# Minibinder mutations against EutQ

The starting design was a helical minibinder of 63 residues against the ethanolamine utilization protein EutQ from Pseudomonadota. All structures and binding effects here came from computation, not measurement.

Target sequence: MSARVIKAADVEMTHRGGPPGIARVGRAISPDLSPSMAAGFAEFDGCEVEWTVLYDEIVYVIEGEFRLGTKDGELTAQAGDVMWIPEGTSLVYRGTKARIFYTVHPGNWKDRLAE

Starting design: GKEEQLKALTQAAKEADDMSSEKAVNHIVKRAPGFTREEVEEAIEEAGTTNYYYLKQELIAKQ

Predicted structure:
């Protein structure tokens, strides 16, 4: 595999939450490109998406306000901030006009589900 | 109960998000035992995707 550019305009955003509000995810780097790292973009605006991450996740906030509900309270990140979310975190993704870049390890975490 | 079944369905559908149809069917049937294989296959065909946002709605509609 050679280094390449994934153009933001080529990343298809699809719905993952709402109503109320909306959540979208667009996958830029998938396991067929990299089994060790997956990455993409997500948008959250006025919605709640519950999940337990099965991977370590790093988020960079591109714009807006990104919030993460956890058992210990809510974490808030603004544009320019980084959030680290370790494997096993039970959470609620929230945001106000938020757009983020995310990356997760391992990228092929779904293969572990097939066990 | 009913609430526990919906929670299991929701979690299973999210885990199966964007899997191939075959993998998604296998995963959902295993993790949400209130659905037959044919029901999950039909839901995927009707949704046109394994995106959990759409697939869960089709699965709920079958119950």
């Amino acid at each position: 595999m050679s280094a390449r550019v994934i153009k933001a305009a080529d990343v298809e955003m699809t719905h993952r939450g709402g109503p109320p509000g909306i959540a979208r995810v667009g996958r830029a780097i998938s396991p067929d490109l990299s089994p060790s790292m997956a990455a993409g973009f997500a948008e959250f605006d006025g919605c709640e998406v519950e999940w337990t991450v099965l991977y370590d996740e790093i988020v960079y906030v591109i714009e807006g306000e990104f919030r993460l509900g956890t058992k210990d309270g809510e974490l808030t990140a603004q544009a320019g901030d980084v959030m680290w979310i370790p494997e096993g975190t039970s959470l609620v993704y929230r945001g106000t006009k938020a757009r983020i870049f995310y990356t997760v390890h391992p990228g092929n975490w779904k293969d572990r589900l097939a066990e | 109960g009913k609430e526990e079944q919906l929670k299991a369905l929701t979690q299973a559908a999210k885990e199966a998000d964007d899997m191939s149809s075959e993998k998604a069917v296998n995963h959902i049937v295993k993790r949400a035992p209130g659905f037959t294989r044919e029901e999950v296959e039909e839901a995927i065909e009707e949704a046109g995707t394994t995106n959990y946002y759409y697939l869960k709605q089709e699965l709920i509609a079958k119950q």

The binder's helix 1 lay against the target strand carrying E50 and W51, and the following loop faced target R16, R27 and K110. Helix 2 met the target's C-terminal end, while binder residues 51–54 covered target H15 through G18.

## D17M

Binder loop residue D17 formed salt bridges with target R16 and R27 and a backbone hydrogen bond to K110. D17M was predicted to disfavor binding. The variant could not be placed reliably, perhaps because methionine offers the arginines no countercharge.

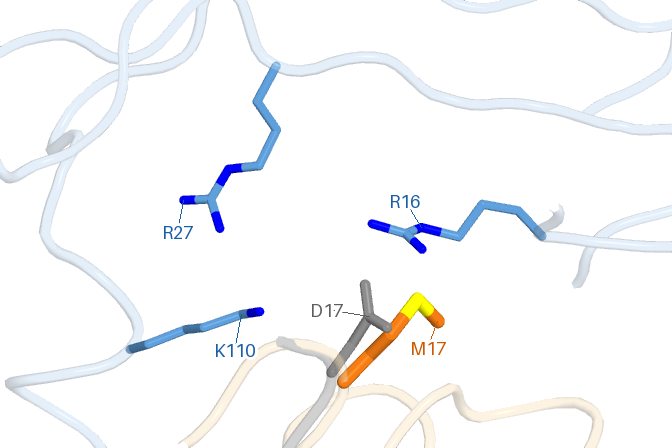
D17M near target R16, R27 and K110, with the old side chain gray, the new one orange and target residues blue. Throughout, dashed lines are the polar contacts of just the one model drawn; only those that persist from model to model count as bonds in the text.

## D18N

The neighboring D18 also paired with target R16 and R27. For the D18N variant, modelled binding deteriorated. Its position on the target was uncertain. Asparagine keeps roughly the same shape, which points to the lost charge.

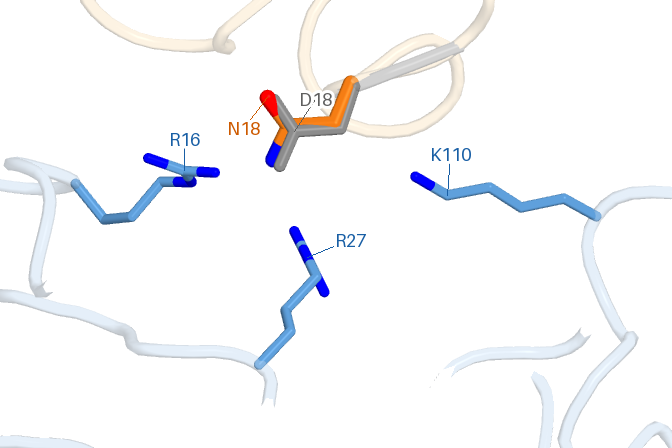
D18N laid onto the earlier design's pose, with target R16, R27 and K110.

## K14M

K14, in helix 1, hydrogen-bonded to the backbone of target E50 and leaned on W51. Following K14M, predicted binding was enhanced, and the mutation was kept. Methionine retained only the W51 contact, while binder Q11 gained a hydrogen bond to the target's T52 backbone. A long, uncharged chain probably suits the tryptophan's surface better.

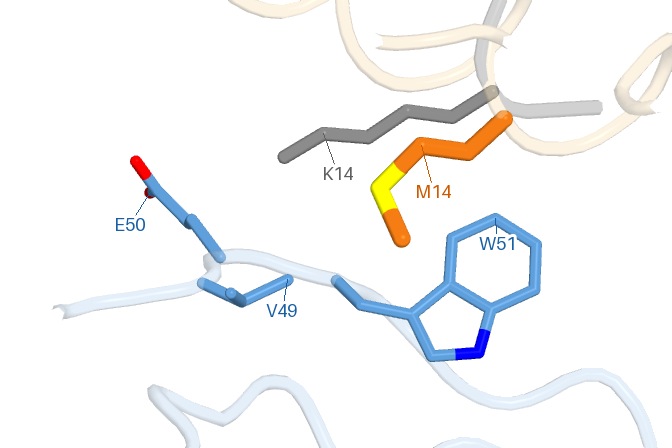
K14M beside target V49, E50 and W51.

## N51T

N51, in the loop before helix 4, hydrogen-bonded to target R16 and the H15 backbone. The binder with N51T underperformed the best design so far in the prediction. Threonine still touched R16 but made neither bond, probably lacking the amide's reach. Binder E15 and M19 also lost contacts.

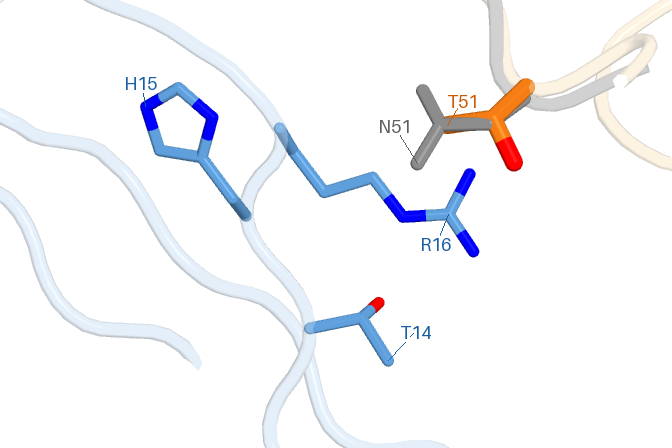
N51T beside target T14, H15 and R16.

## M14V

M14 rested against target W51. Weaker binding was computed for M14V. Valine still reached W51, but binder Y54 lost contact with target H15. A short, branched side chain may cover this surface less well, and it favors helices less.

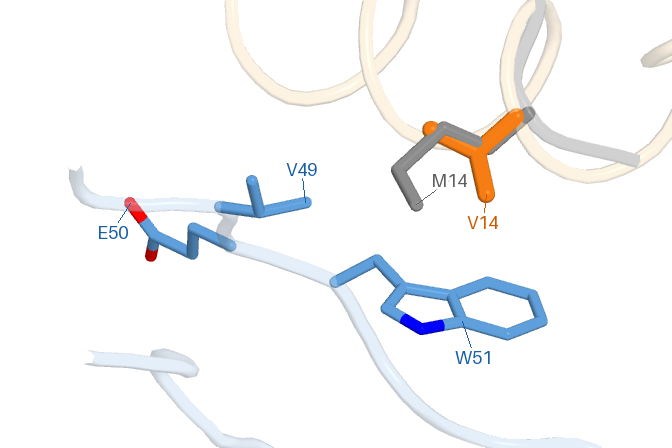
M14V beside target V49, E50 and W51.

## M14P/A16V

In helix 1, M14 contacted target W51 and A16 grazed K110. The M14P/A16V variant was dropped, with far worse predicted binding. No dependable bound arrangement emerged. Proline may have disrupted the helix, although neither mutation was tested alone.

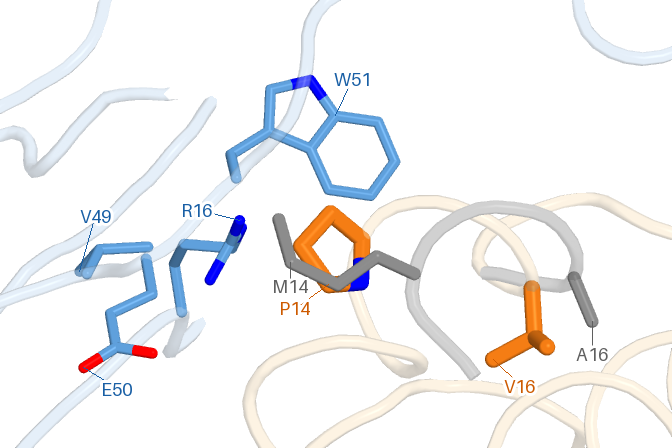
M14P/A16V with target R16, V49, E50 and W51.

## T10N

T10, in helix 1, only brushed target E50. T10N was predicted to favor binding and was carried forward. Asparagine hydrogen-bonded to the E50 backbone, suggesting that its amide could reach a strand edge that threonine could not.

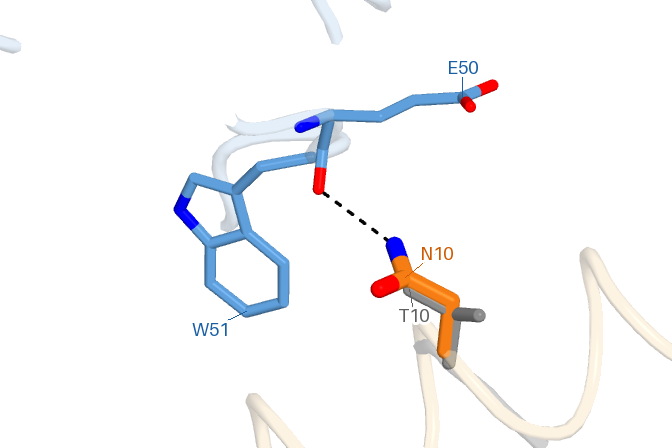
T10N beside target E50 and W51.

## K23R

K23, in helix 2, had initially paired with target D111 but by now had no lasting contact. For the K23R variant, modelled binding improved, and it became the best design so far. Arginine hydrogen-bonded to the target's K110 backbone, and binder K30 gained a bond to the E115 backbone. The longer side chain, rich in hydrogen-bond donors, probably helped seat helix 2.

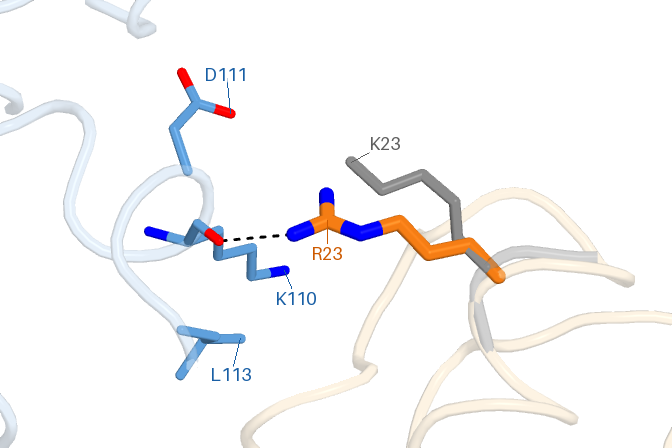
K23R near target K110, D111 and L113.

## Y52F

Y52, in helix 4, lay against target R16 and hydrogen-bonded to its backbone. Following Y52F, predicted binding was essentially unaltered, so tyrosine stayed. Phenylalanine lost the bond but kept the packing, suggesting that the ring mattered more than the hydroxyl.

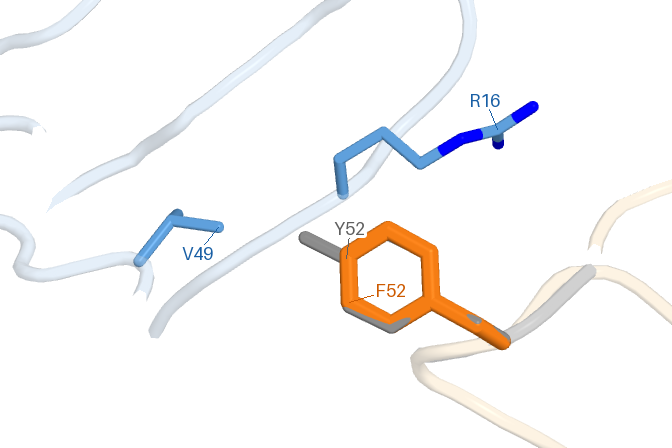
Y52F beside target R16 and V49.

## D17T

D17 still bridged target R16 and R27. The binder with D17T was predicted to underperform the best design so far. Threonine preserved the backbone bond to target K110 but lost both salt bridges, so a small polar group apparently could not replace the charge.

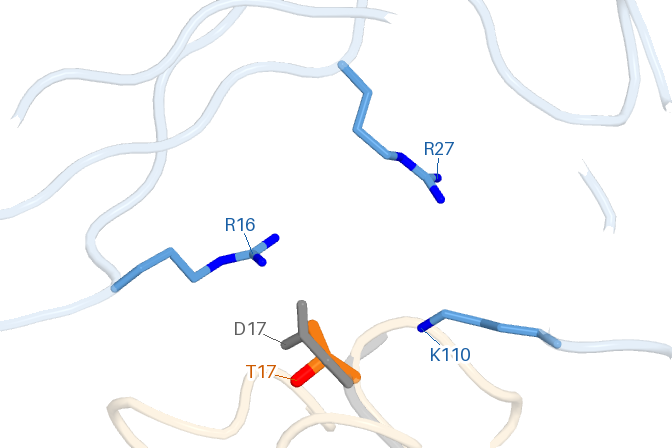
D17T near target R16, R27 and K110.

## Y52D

Y52 had both packing and a hydrogen bond with target R16. Y52D gave weaker computed binding. Aspartate formed a salt bridge with R16, but binder D18 and N51 lost their contacts with that arginine. The new charge may have competed for R16 while removing the ring that supported it.

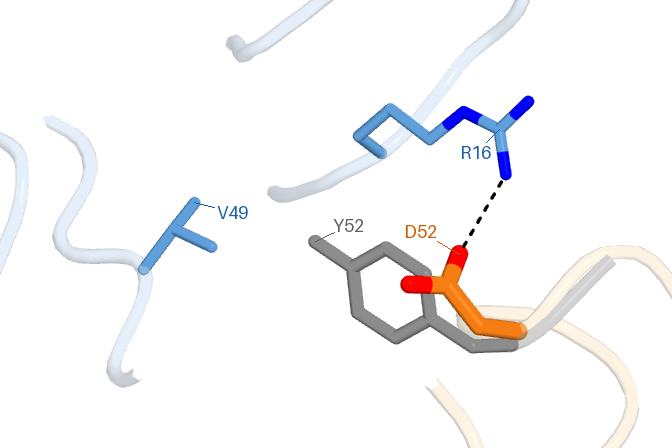
Y52D beside target R16 and V49.

## K30R

K30, in helix 2, touched target E115 and hydrogen-bonded to its backbone. The K30R variant brought no predicted gain or loss and was not kept. Arginine made equivalent contacts with target A114 instead, apparently an even trade.

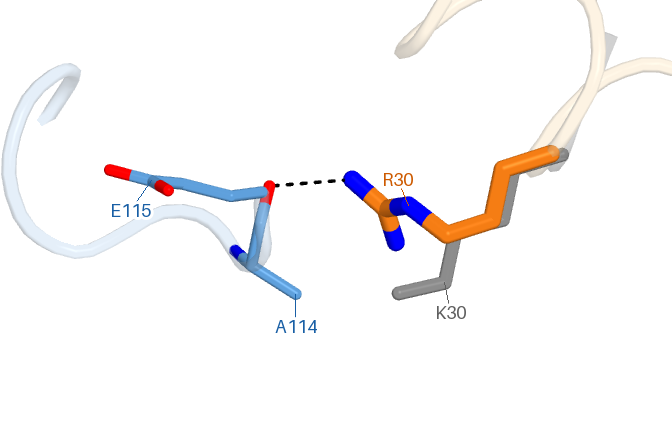
K30R beside target A114 and E115.

## E15S/D17L

E15, in helix 1, lay against target W51, L54 and L113, while D17 paired with R16 and R27. E15S/D17L was predicted to strongly disfavor binding. Serine only skimmed the target, and leucine touched R16 without either salt bridge. Lost packing and lost charge may both have contributed.

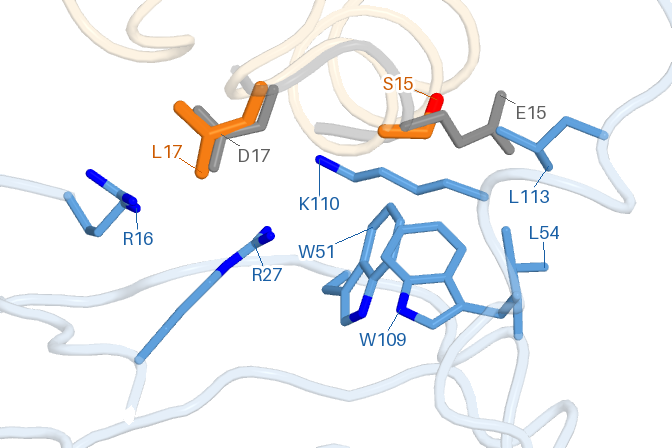
E15S/D17L with target R16, R27, W51, L54, W109, K110 and L113.

## Y53T

Y53, in helix 4, covered target H15 through G18 and hydrogen-bonded to the G18 backbone. For the Y53T variant, modelled binding deteriorated. Threonine bonded to the R16 and G17 backbones but packed only against H15. Glycines leave backbone exposed, which a broad ring probably covers better.

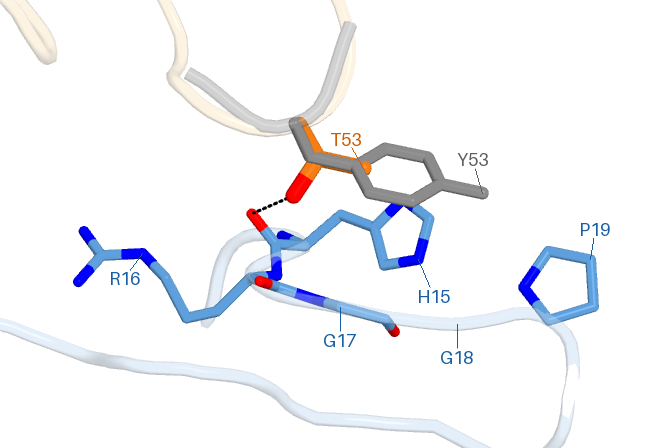
Y53T beside target H15, R16, G17, G18 and P19.

## M14L

M14 now touched target V49 and W51. Following M14L, predicted binding was about unchanged, and methionine stayed. Leucine contacted W51 and R16, while binder D18 and N51 let go of R16. Leucine, larger than valine and comfortable in helices, seemed an adequate substitute.

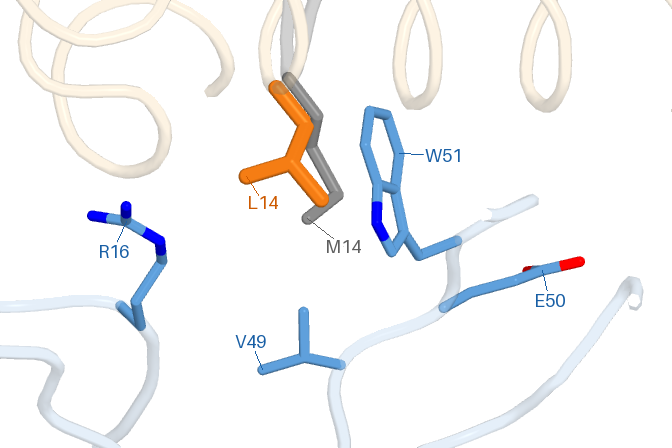
M14L with target R16, V49, E50 and W51.

## D17F

D17 held its two salt bridges to target R16 and R27. The binder with D17F fell far below the best design so far in predicted binding. Phenylalanine lay against R16 and kept the K110 backbone bond, but the salt bridges and binder N51's contacts with R16 disappeared. Bulk probably compounded the loss of charge.

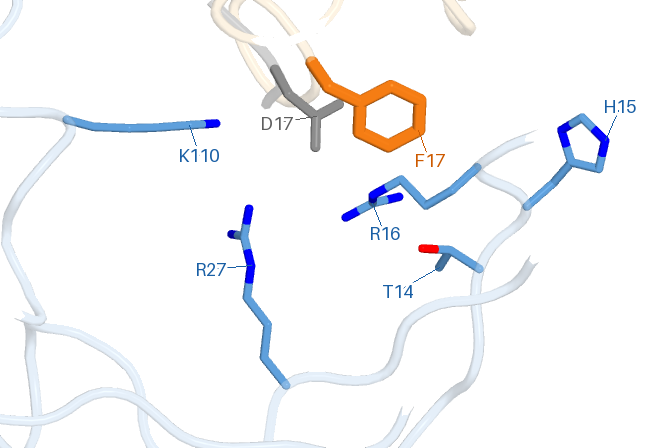
D17F with target T14, H15, R16, R27 and K110.

## K7E

K7, in helix 1, made glancing contact with target E50. Computed binding was about the same for K7E, which was not adopted. Glutamate made no persistent contact, so this position was probably too peripheral for charge reversal to matter.

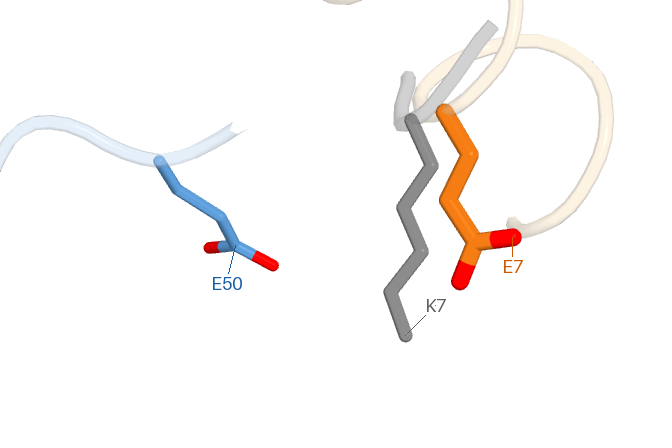
K7E near target E50.

## A32V/E58A

Neither A32, in a loop, nor E58, in helix 4, touched the target consistently. The A32V/E58A variant was a keeper, with better predicted binding. Both new residues also stayed off the interface. Binder R31 gained a bond to the target's A114 backbone and M14 shifted from V49 to R16, while E15 lost W51 and D18 lost its R16 salt bridge. These contacts do not clearly explain the gain, and neither mutation can be credited alone.

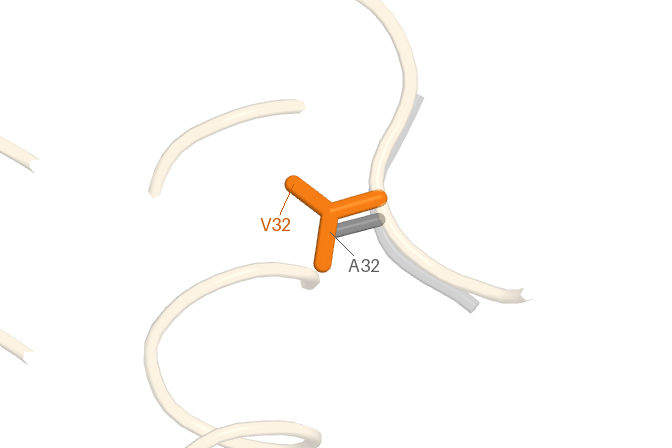
A32V, with no target residue close enough to draw.

## N10R/M14F

N10 hydrogen-bonded to the target's E50 backbone, and M14 lay against R16 and W51. N10R/M14F was predicted to strongly disfavor binding. The variant found no convincing placement. Two larger side chains a helical turn apart may have crowded the strand, though their effects could not be separated.

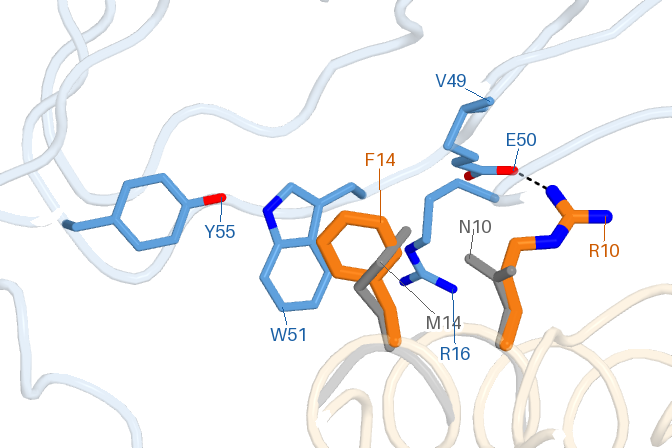
N10R/M14F with target R16, V49, E50, W51 and Y55.

## The final design

The best design overall carried T10N/K14M/K23R/A32V/E58A. It was predicted to bind far better than the start, and its interface was modelled with confidence.

Final sequence: GKEEQLKALNQAAMEADDMSSERAVNHIVKRVPGFTREEVEEAIEEAGTTNYYYLKQALIAKQ

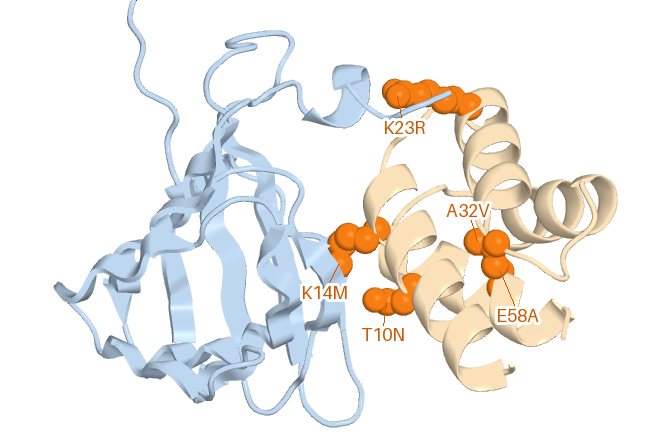
The final complex, with the target pale blue, the binder pale orange and side chains that differ from the start as orange spheres.

## What EutQ wants from a binder

Around target R16 and R27, the predictions favor aspartate at binder position 17, where every uncharged replacement did worse. They also preferred D18 to asparagine, although D18 made no steady contact in the final model. Along target H15 through G18, they favor the amide of N51 and aromatic rings at 52 and 53, with the hydroxyl at 52 dispensable.

Beside target W51, the predictions favor methionine or leucine at binder position 14, flanked by N10 and Q11 bonding to the strand's backbone. Binder E15 and H27 covered target L113. Basic side chains bonded to the target's C-terminal backbone, with arginine preferred at 23, lysine or arginine serving at 30, and R31 adding a further bond.

The predictions argue against removing the loop's negative charges, replacing the rings at 52 and 53 with small polar residues, or putting lysine or valine at 14. Proline and phenylalanine at 14 are also suspect, though each was tried only alongside another mutation.